User: How can an antibody grip a surface that mixes arginines, exposed backbone and a few hydrophobic side chains? The target is an ArsR-type helix-turn-helix protein from Actinomycetes.

Target sequence: MSNQDACTPGSSPPPLLDADEAAALAAAFKAVGDPTRLRLLHLIAAHDGGEACVCDLTAAFDLAGPTISHHLRVLREAGLVTGDRRGTWIYYRVRPDALAALSRVLLMEGVPA

Starting antibody Fv: VH: QVQLQESGPGLVKPSETLSLTCTVSGYSITSGGSWNWIRQPFGKGLEWMGYIDYRGDTYFNPSLKNRVTISRDTSKNQFSLKLSSVTAADTAVYYCAREDWDRGLLYWGQGTTVTVSS VL: DIQMTQSPSSLSASVGDRVTITCRASQDISGYLNWYQQKPGKAPKLLIYYTDSLHSGVPSRFSGSGSGTDYTFTISSLQPEDIATYFCQQYLMLPLTFGGGTKLEIK

Here is the predicted structure of the unmutated complex.
Amino acid sequence: MSNQDACTPGSSPPPLLDADEAAALAAAFKAVGDPTRLRLLHLIAAHDGGEACVCDLTAAFDLAGPTISHHLRVLREAGLVTGDRRGTWIYYRVRPDALAALSRVLLMEGVPA
Amino acid sequence: QVQLQESGPGLVKPSETLSLTCTVSGYSITSGGSWNWIRQPFGKGLEWMGYIDYRGDTYFNPSLKNRVTISRDTSKNQFSLKLSSVTAADTAVYYCAREDWDRGLLYWGQGTTVTVSS
Amino acid sequence: DIQMTQSPSSLSASVGDRVTITCRASQDISGYLNWYQQKPGKAPKLLIYYTDSLHSGVPSRFSGSGSGTDYTFTISSLQPEDIATYFCQQYLMLPLTFGGGTKLEIK
Repeated sequence: MSNQDACTPGSSPPPLLDADEAAALAAAFKAVGDPTRLRLLHLIAAHDGGEACVCDLTAAFDLAGPTISHHLRVLREAGLVTGDRRGTWIYYRVRPDALAALSRVLLMEGVPA
Repeated sequence: QVQLQESGPGLVKPSETLSLTCTVSGYSITSGGSWNWIRQPFGKGLEWMGYIDYRGDTYFNPSLKNRVTISRDTSKNQFSLKLSSVTAADTAVYYCAREDWDRGLLYWGQGTTVTVSS
Repeated sequence: DIQMTQSPSSLSASVGDRVTITCRASQDISGYLNWYQQKPGKAPKLLIYYTDSLHSGVPSRFSGSGSGTDYTFTISSLQPEDIATYFCQQYLMLPLTFGGGTKLEIK
């Protein structure tokens, strides 16, 4: 039993999204696909200057144990946050370029309607 | 890659000021990170002394009681340590190091030994 | 200041043994803990950062674990080149502080 609904020979198919780029975007979507991590990203962005120290982030959530440090690690490994030491503490910032990349993919920018 | 190299006198007399310079290559000290001094007395643990960050702001270990000054020369891509009123207790190997925010003290110089002796 | 208490201070083991070193912080450091290897006359070399992340080029026989105040460093199968002193270090807050070190020797 064979199916001969073949495409027109010689057509150039649209390029696939680059495999490495797709993997990075998928990892970032998985990282934001958690209610606590979404709230954490929002909290960081909402702080004055768009930066929050790790002490303020830990204090803001009513969560048991080391949960905030785990979530920050997931966001960091996914490339969604960056940091900087300022005085005593590390301050976290959301990476706007990373969020913009996710937004562009969800809006299908560059894909004809 | 980022490379750090300490330089300065290996012998300092008691009550004088210890002065060391760290020369950085492969990365501009104004581009990011914190630029640290750490010391290690022979056969003993490591002690963080302070840093100057990429913006030029300084922070020091309170245990050193304001004896520490850290400065930089951005045109030479160097940062420097001054430790005043030294005693024999300040004899140690001195390291410069760059802190990376997510990995901590990642890039270290080779260290330079400073002996405080009359 | 956050004090780091490292144990044991020295350790002797045979090639192939599993080696475990511990660090306890005086307060919660939320996983901001590194492990360094230091050979005589050399600067510390980063092995593990943020509790359990292996730095690039570090052999997989090295591992870390822990949370809160209690952290563990493990060498799964000791090799001759692993003779060194090992230090933990917290980087949650200033001053940056180090454990007292563990001198590891081969029997």

Reply: It has to replace the water around polar groups with suitable partners while covering the nonpolar ones. All structures and outcomes here are computed, with no binding measured. HC and LC mark the binder's heavy and light chains, each numbered sequentially; unprefixed residues are the target's. Each variant is compared with the template, the best design so far.

User: LC G31 has no steady contact, and LC M93 rests on T88 and W89. After LC G31D/M93Q, does the binder bind more or less avidly?

Reply: Apparently neither; predicted binding looks unchanged, so the template stays. The aspartate hydrogen-bonds to S69, while the glutamine keeps W89 but loses T88. The gain and loss may offset each other.

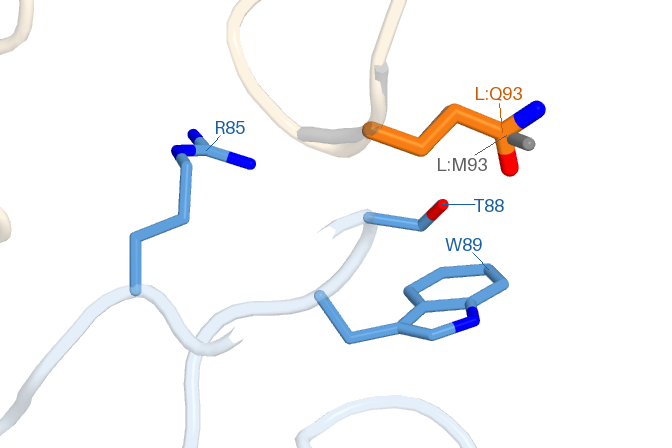
LC M93Q near target R85, T88 and W89, with the old side chain gray, the new one orange and the target blue. Each close-up shows one of several predicted models, with close polar atoms joined by dashes; only those that persist from model to model count as bonds in the text.

User: HC E99 forms a salt bridge with R85, and LC S30 grazes S69. Any binding penalty from HC E99D/LC S30Y?

Reply: None; the prediction is a bonus, and this becomes the template. The tyrosine lies against T58, and a backbone hydrogen bond links it to S69. The shorter aspartate loses R85, but HC R55, HC Y59 and HC W101 gain hydrogen bonds to the target's backbone. These additions plausibly outweigh the losses, which include the LC D52 salt bridge to R73.

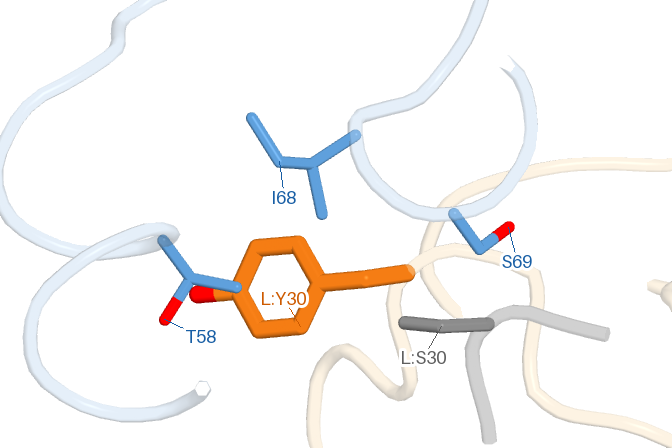
LC S30Y beside target T58, I68 and S69.

User: LC Y32 contacts V54, S69 and I90 and hydrogen-bonds to Y92; LC L92 touches V54 and W89. Is LC Y32T/L92I a tighter or looser binder?

Reply: Far looser, by prediction, with no reliable binding mode to inspect. Threonine probably cannot span the patch that the ring covers, though isoleucine's different branching could also contribute.

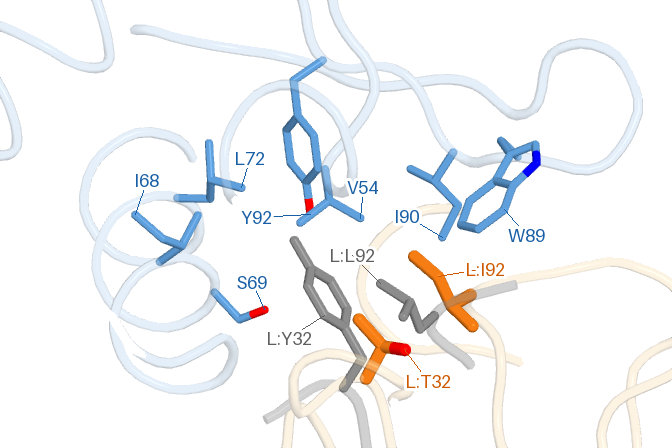
LC Y32T/L92I among target V54, W89, I90 and Y92.

User: HC R55 pairs with D84 and the R85 backbone, HC Y59 bonds to G87, and LC L94 lies along R85, G87 and T88. With HC R55K/HC Y59N/LC L94D, would the complex be more or less stable?

Reply: Much less stable in the model, which finds no convincing placement. All three positions face one hairpin, the target's pair of strands joined by a turn. Two smaller polar residues likely leave that turn poorly covered.

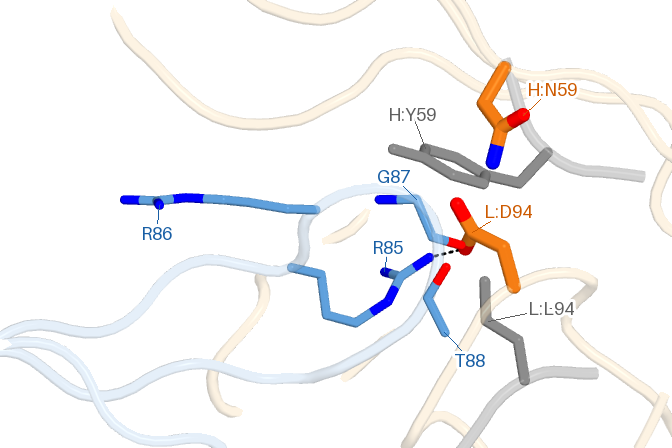
LC L94D/HC Y59N at target R85, R86, G87 and T88.

User: HC Y54 hydrogen-bonds to D84, LC Y50 leans on S69 and R73, and framework residue LC Y49 has no steady contact. Does HC Y54K/LC Y49V/LC Y50N bind more or less avidly?

Reply: More avidly, the prediction suggests, and all three carry forward. The asparagine keeps both neighbours and hydrogen-bonds to S69, the lysine only brushes D84, and the valine stays clear. LC Y30 gains a backbone-to-backbone bond with S69, so a smaller residue at LC 50 may let the helix settle closer.

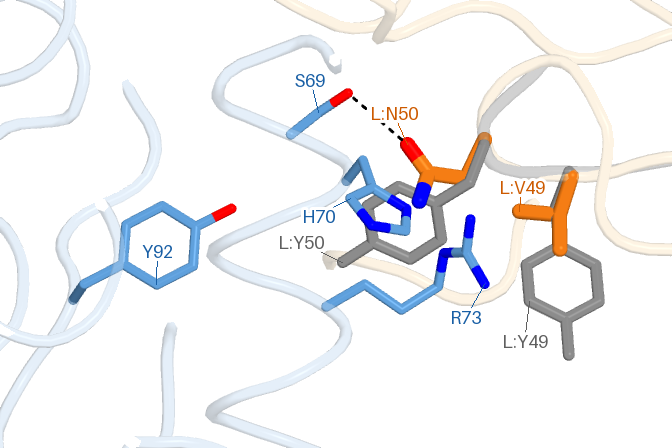
LC Y49V/Y50N near target S69, H70 and R73.

User: HC R55 holds D84 and R85, LC S53 skims R73, and LC L92 sits on V54 and W89. Any penalty from HC R55Y/LC S53Y/LC L92R?

Reply: Yes, a heavy predicted penalty, and the docking becomes uncertain. Tyrosine cannot replace the salt bridge to D84, and arginine brings charge to a hydrophobic patch; either could be responsible.

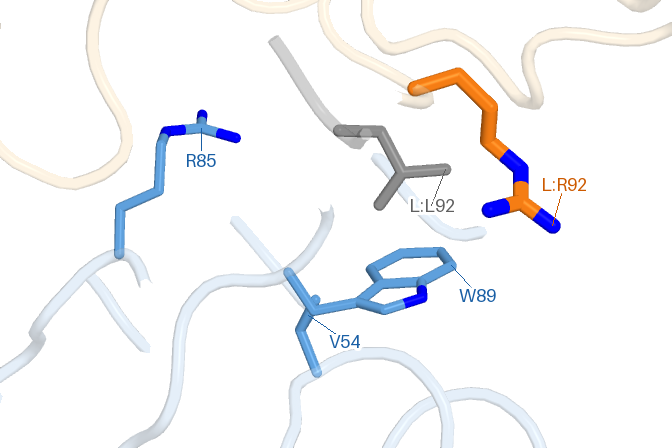
LC L92R beside target V54, R85 and W89.

User: HC Y59 covers G87, LC Y30 engages T58 and S69, and LC S53 is marginal at R73. Is HC Y59R/LC Y30R/LC S53I tighter or looser than the template?

Reply: Much looser, as modelled, without a dependable structure. Exchanging two rings for arginines presumably costs packing and adds positive charge against an arginine-rich site.

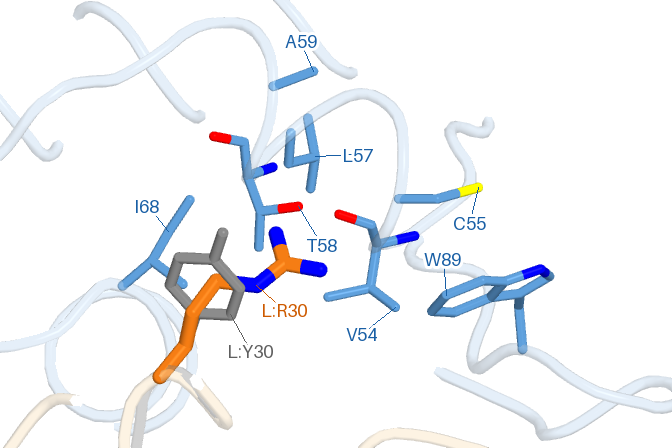
LC Y30R overlaid on the template's pose, near target V54, T58 and I68.

User: HC W101 spans R76, T82, G83, D84, I90 and Y92, and bonds to the G83 backbone. LC L94 lines the turn. Would HC W101N/LC L94W make the complex more or less stable?

Reply: Far less stable, according to the prediction, with no clear arrangement of the partners. Asparagine cannot match the indole's broad surface, and tryptophan may crowd the turn.

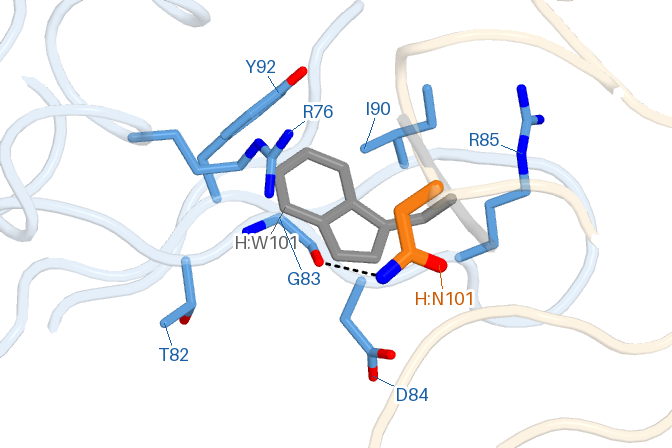
HC W101N amid target R76, G83, I90 and Y92.

User: LC Y32 bridges V54, I90 and Y92, while LC L94 meets G87 and T88. After LC Y32Q/L94Y, is binding more or less avid?

Reply: Much less avid, it seems; the model settles on no trustworthy complex. Glutamine can hydrogen-bond but lacks an aromatic face, and tyrosine may fit the turn less well than leucine.

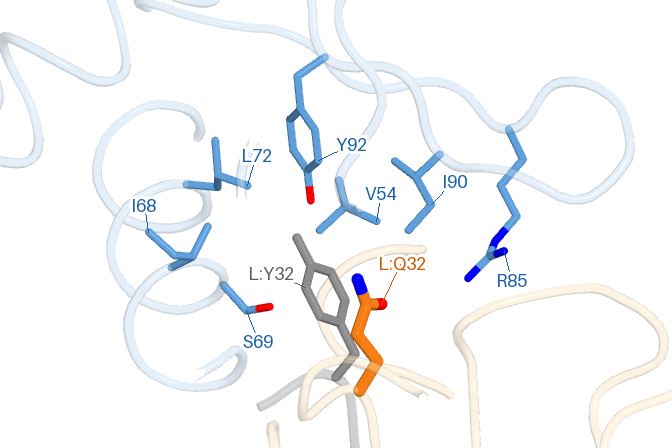
LC Y32Q among target V54, S69, I90 and Y92.

User: HC D102 makes a salt bridge with R76, and LC Y32 fills the patch by V54 and I90. Any penalty from HC D102Y/LC Y32V?

Reply: Yes, a large one is predicted, leaving the binding mode unresolved. R76 loses its countercharge, and valine offers neither tyrosine's reach nor its hydroxyl. The two effects cannot be separated.

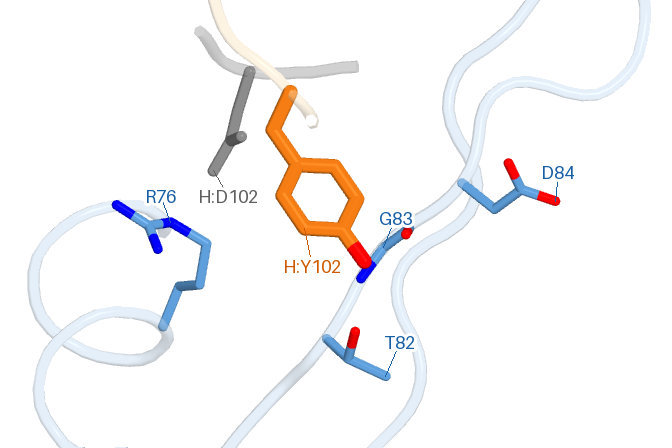
HC D102Y superimposed on the template's pose, near target R76, T82 and G83.

User: HC Y59 contacts G87, LC L92 contacts V54 and W89, and LC L96 just reaches R85. Is HC Y59Q/LC L92H/LC L96Y tighter or looser?

Reply: It is predicted to be far looser, with no credible docking. More polar side chains may weaken packing at G87 and W89, or the added ring may crowd R85.

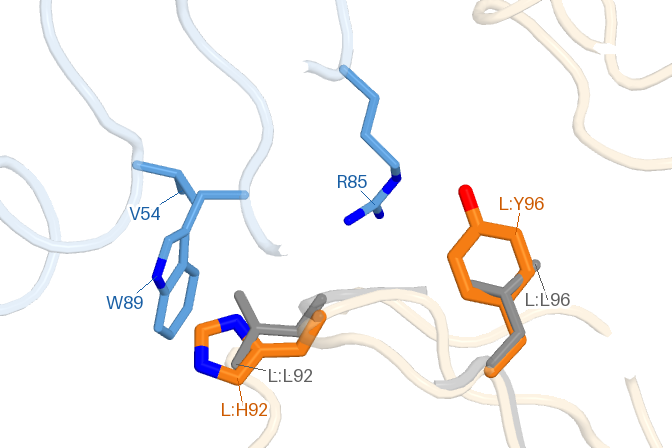
LC L92H/L96Y laid onto the template's pose, near target V54, R85 and W89.

User: LC Y30 rests on T58 and bonds to S69; LC T51 has no steady contact. Would LC Y30S/T51A leave the complex more or less stable?

Reply: Less stable, as computed. Serine keeps T58 and the backbone-to-backbone bond, and the alanine stays clear, but LC N50 loses S69 and R73. HC D99 gains a salt bridge to R85, apparently too little to offset a looser hold on the helix.

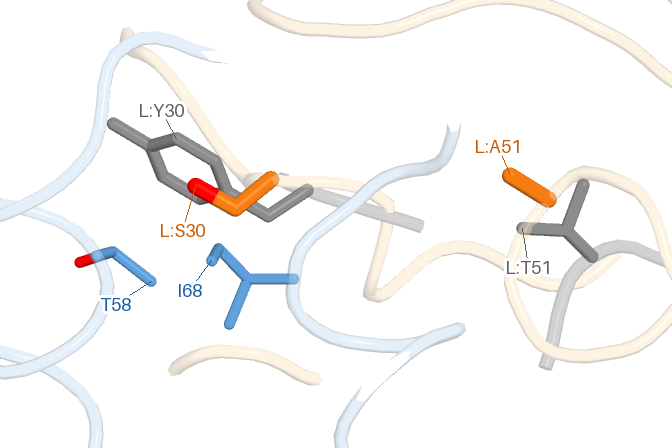
LC Y30S/T51A with target T58 and I68.

User: LC N50 touches S69 and R73, and LC Y30 touches T58 and S69. Does LC Y30L/N50S bind more or less avidly?

Reply: Far less avidly, in the prediction. Leucine still meets T58 but loses the backbone-to-backbone bond with S69. Serine keeps a hydrogen bond to S69 but no longer packs there or on R73. Weakening both neighbouring holds probably explains the drop.

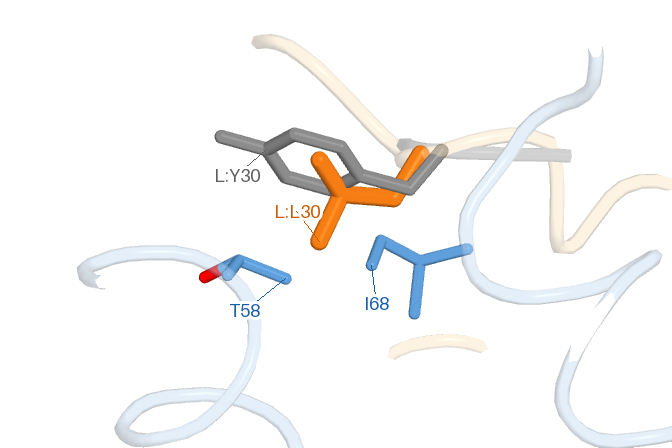
LC Y30L near target T58 and I68.

User: HC W101 lies across the strands, HC R103 sits near like-charged R76, and LC M93 touches T88 and W89. Any penalty from HC W101K/HC R103E/LC M93E?

Reply: Yes, a severe predicted penalty, with no well-defined complex. Glutamate near R76 looks complementary, but lysine removes the indole and puts positive charge by that same arginine, which likely dominates.

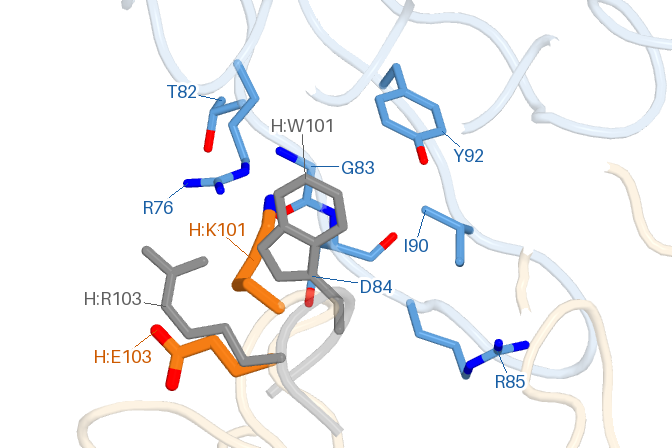
HC W101K/R103E placed on the template's pose, near target R76, G83 and Y92.

User: LC G31 has a backbone hydrogen bond with S69, and LC S53 hardly reaches R73. Is LC G31H/S53Q tighter or looser?

Reply: Looser, the model indicates. Histidine meets T67 instead of S69, and glutamine rests on R73. LC Y30 loses its backbone-to-backbone bond and LC N50 its packing, suggesting that the ring displaces the helix.

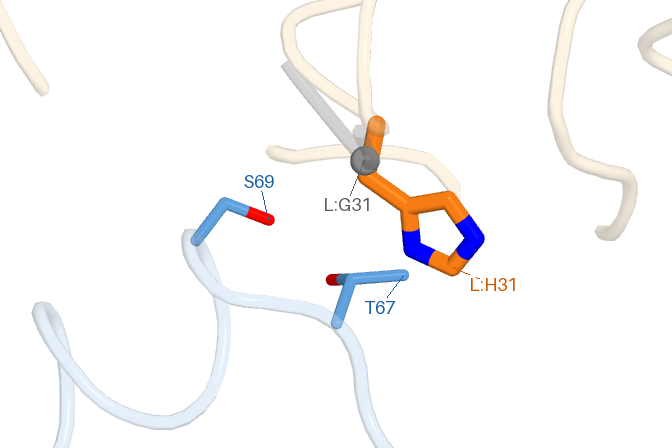
LC G31H next to target T67 and S69.

User: HC R103 is close to R76, and LC S53 is at the fringe of R73. With HC R103K/LC S53D, would the complex be more or less stable?

Reply: More stable, by prediction, making this the new template. The lysine has no steady contact, so the close approach to R76 disappears. The aspartate lies against R73, and LC N50 gains a backbone hydrogen bond with that arginine. Better charge matching is plausible, despite nearby E77.

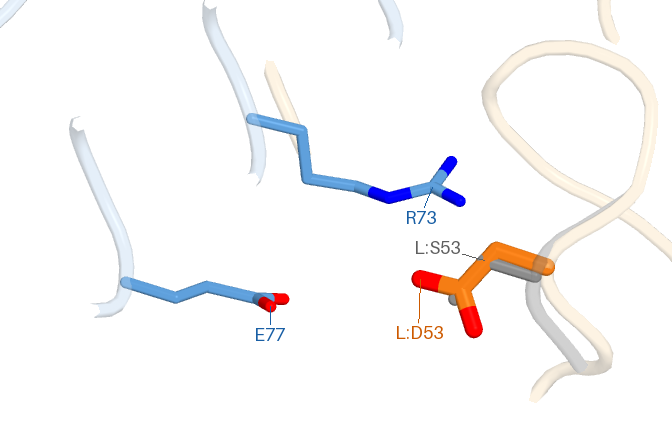
LC S53D near target R73 and E77.

User: LC Y30 now engages T58, T67 and S69, and LC L92 covers V54 and W89. After LC Y30L/L92W, is binding more or less avid?

Reply: Less avid, it appears from the model. Tryptophan keeps both partners and adds T58. Leucine, however, loses T67 and the backbone-to-backbone bond, and LC G31 lets go of S69. Extra packing seemingly cannot repay those hydrogen bonds.

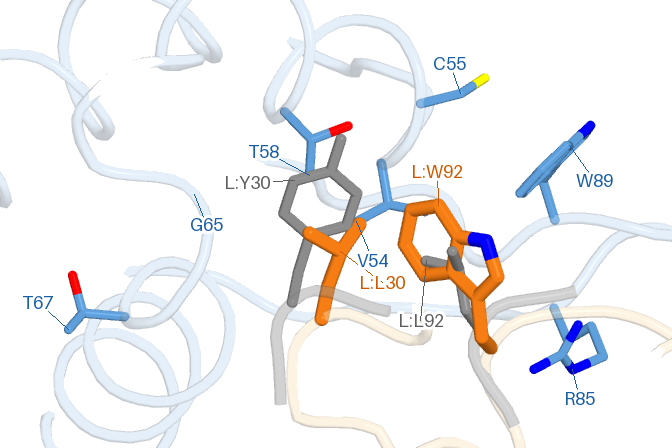
LC Y30L/L92W around target V54, T58, T67 and W89.

User: LC Y30 holds T58, T67 and S69, and LC M93 lies on T88 and W89. Any penalty from LC Y30H/M93A?

Reply: None predicted, and no bonus either, so the template stays. Histidine loses T67 but preserves T58 and the bonds to S69, while alanine keeps only W89. Another aromatic ring seems an adequate substitute at LC 30.

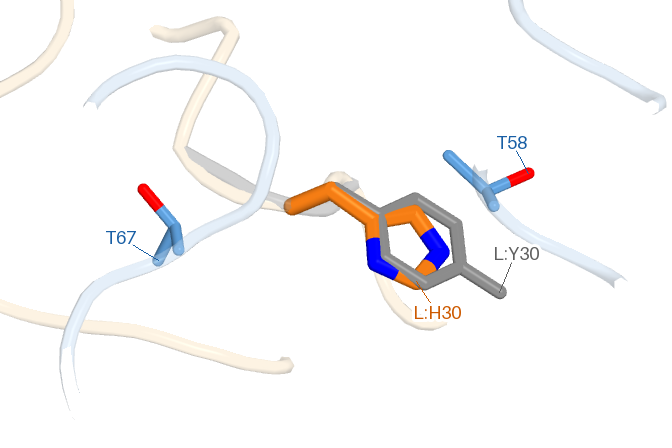
LC Y30H beside target T58 and T67.

User: Which design is best overall?

Reply: The one carrying HC Y54K/E99D/R103K and LC S30Y/Y49V/Y50N/S53D. It is predicted to bind far better than the start, with a confidently modelled interface.

Its sequence: VH: QVQLQESGPGLVKPSETLSLTCTVSGYSITSGGSWNWIRQPFGKGLEWMGYIDKRGDTYFNPSLKNRVTISRDTSKNQFSLKLSSVTAADTAVYYCARDDWDKGLLYWGQGTTVTVSS VL: DIQMTQSPSSLSASVGDRVTITCRASQDIYGYLNWYQQKPGKAPKLLIVNTDDLHSGVPSRFSGSGSGTDYTFTISSLQPEDIATYFCQQYLMLPLTFGGGTKLEIK

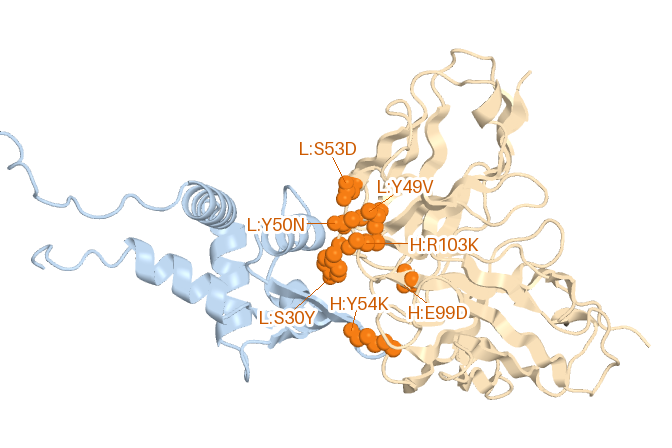
The whole final complex, with the target pale blue, the binder pale orange and side chains differing from the start as orange spheres.

User: What does this target want from a binder?

Reply: Mutations always came in groups, so individual roles are inferred. Around the hairpin, the predictions favor broad aromatics: HC W101 across the strands, LC Y32 against V54, I90 and Y92, and HC Y59 on G87. They also favor leucine at LC 94 on the turn and at LC 92 by W89, with arginine at HC 55 for D84.

Along the helices, they favor a ring at LC 30, little bulk at LC 31 and asparagine at LC 50, preserving the hydrogen bonds around S69. Aspartates suit the target's arginines, with HC D102 at R76 and LC D52 and LC D53 at R73. LC 93 tolerates glutamine or alanine.

The predictions argue against shrinking the central aromatics, putting charge on hydrophobic contacts, crowding the turn, or gaining side-chain packing at the cost of backbone hydrogen bonds.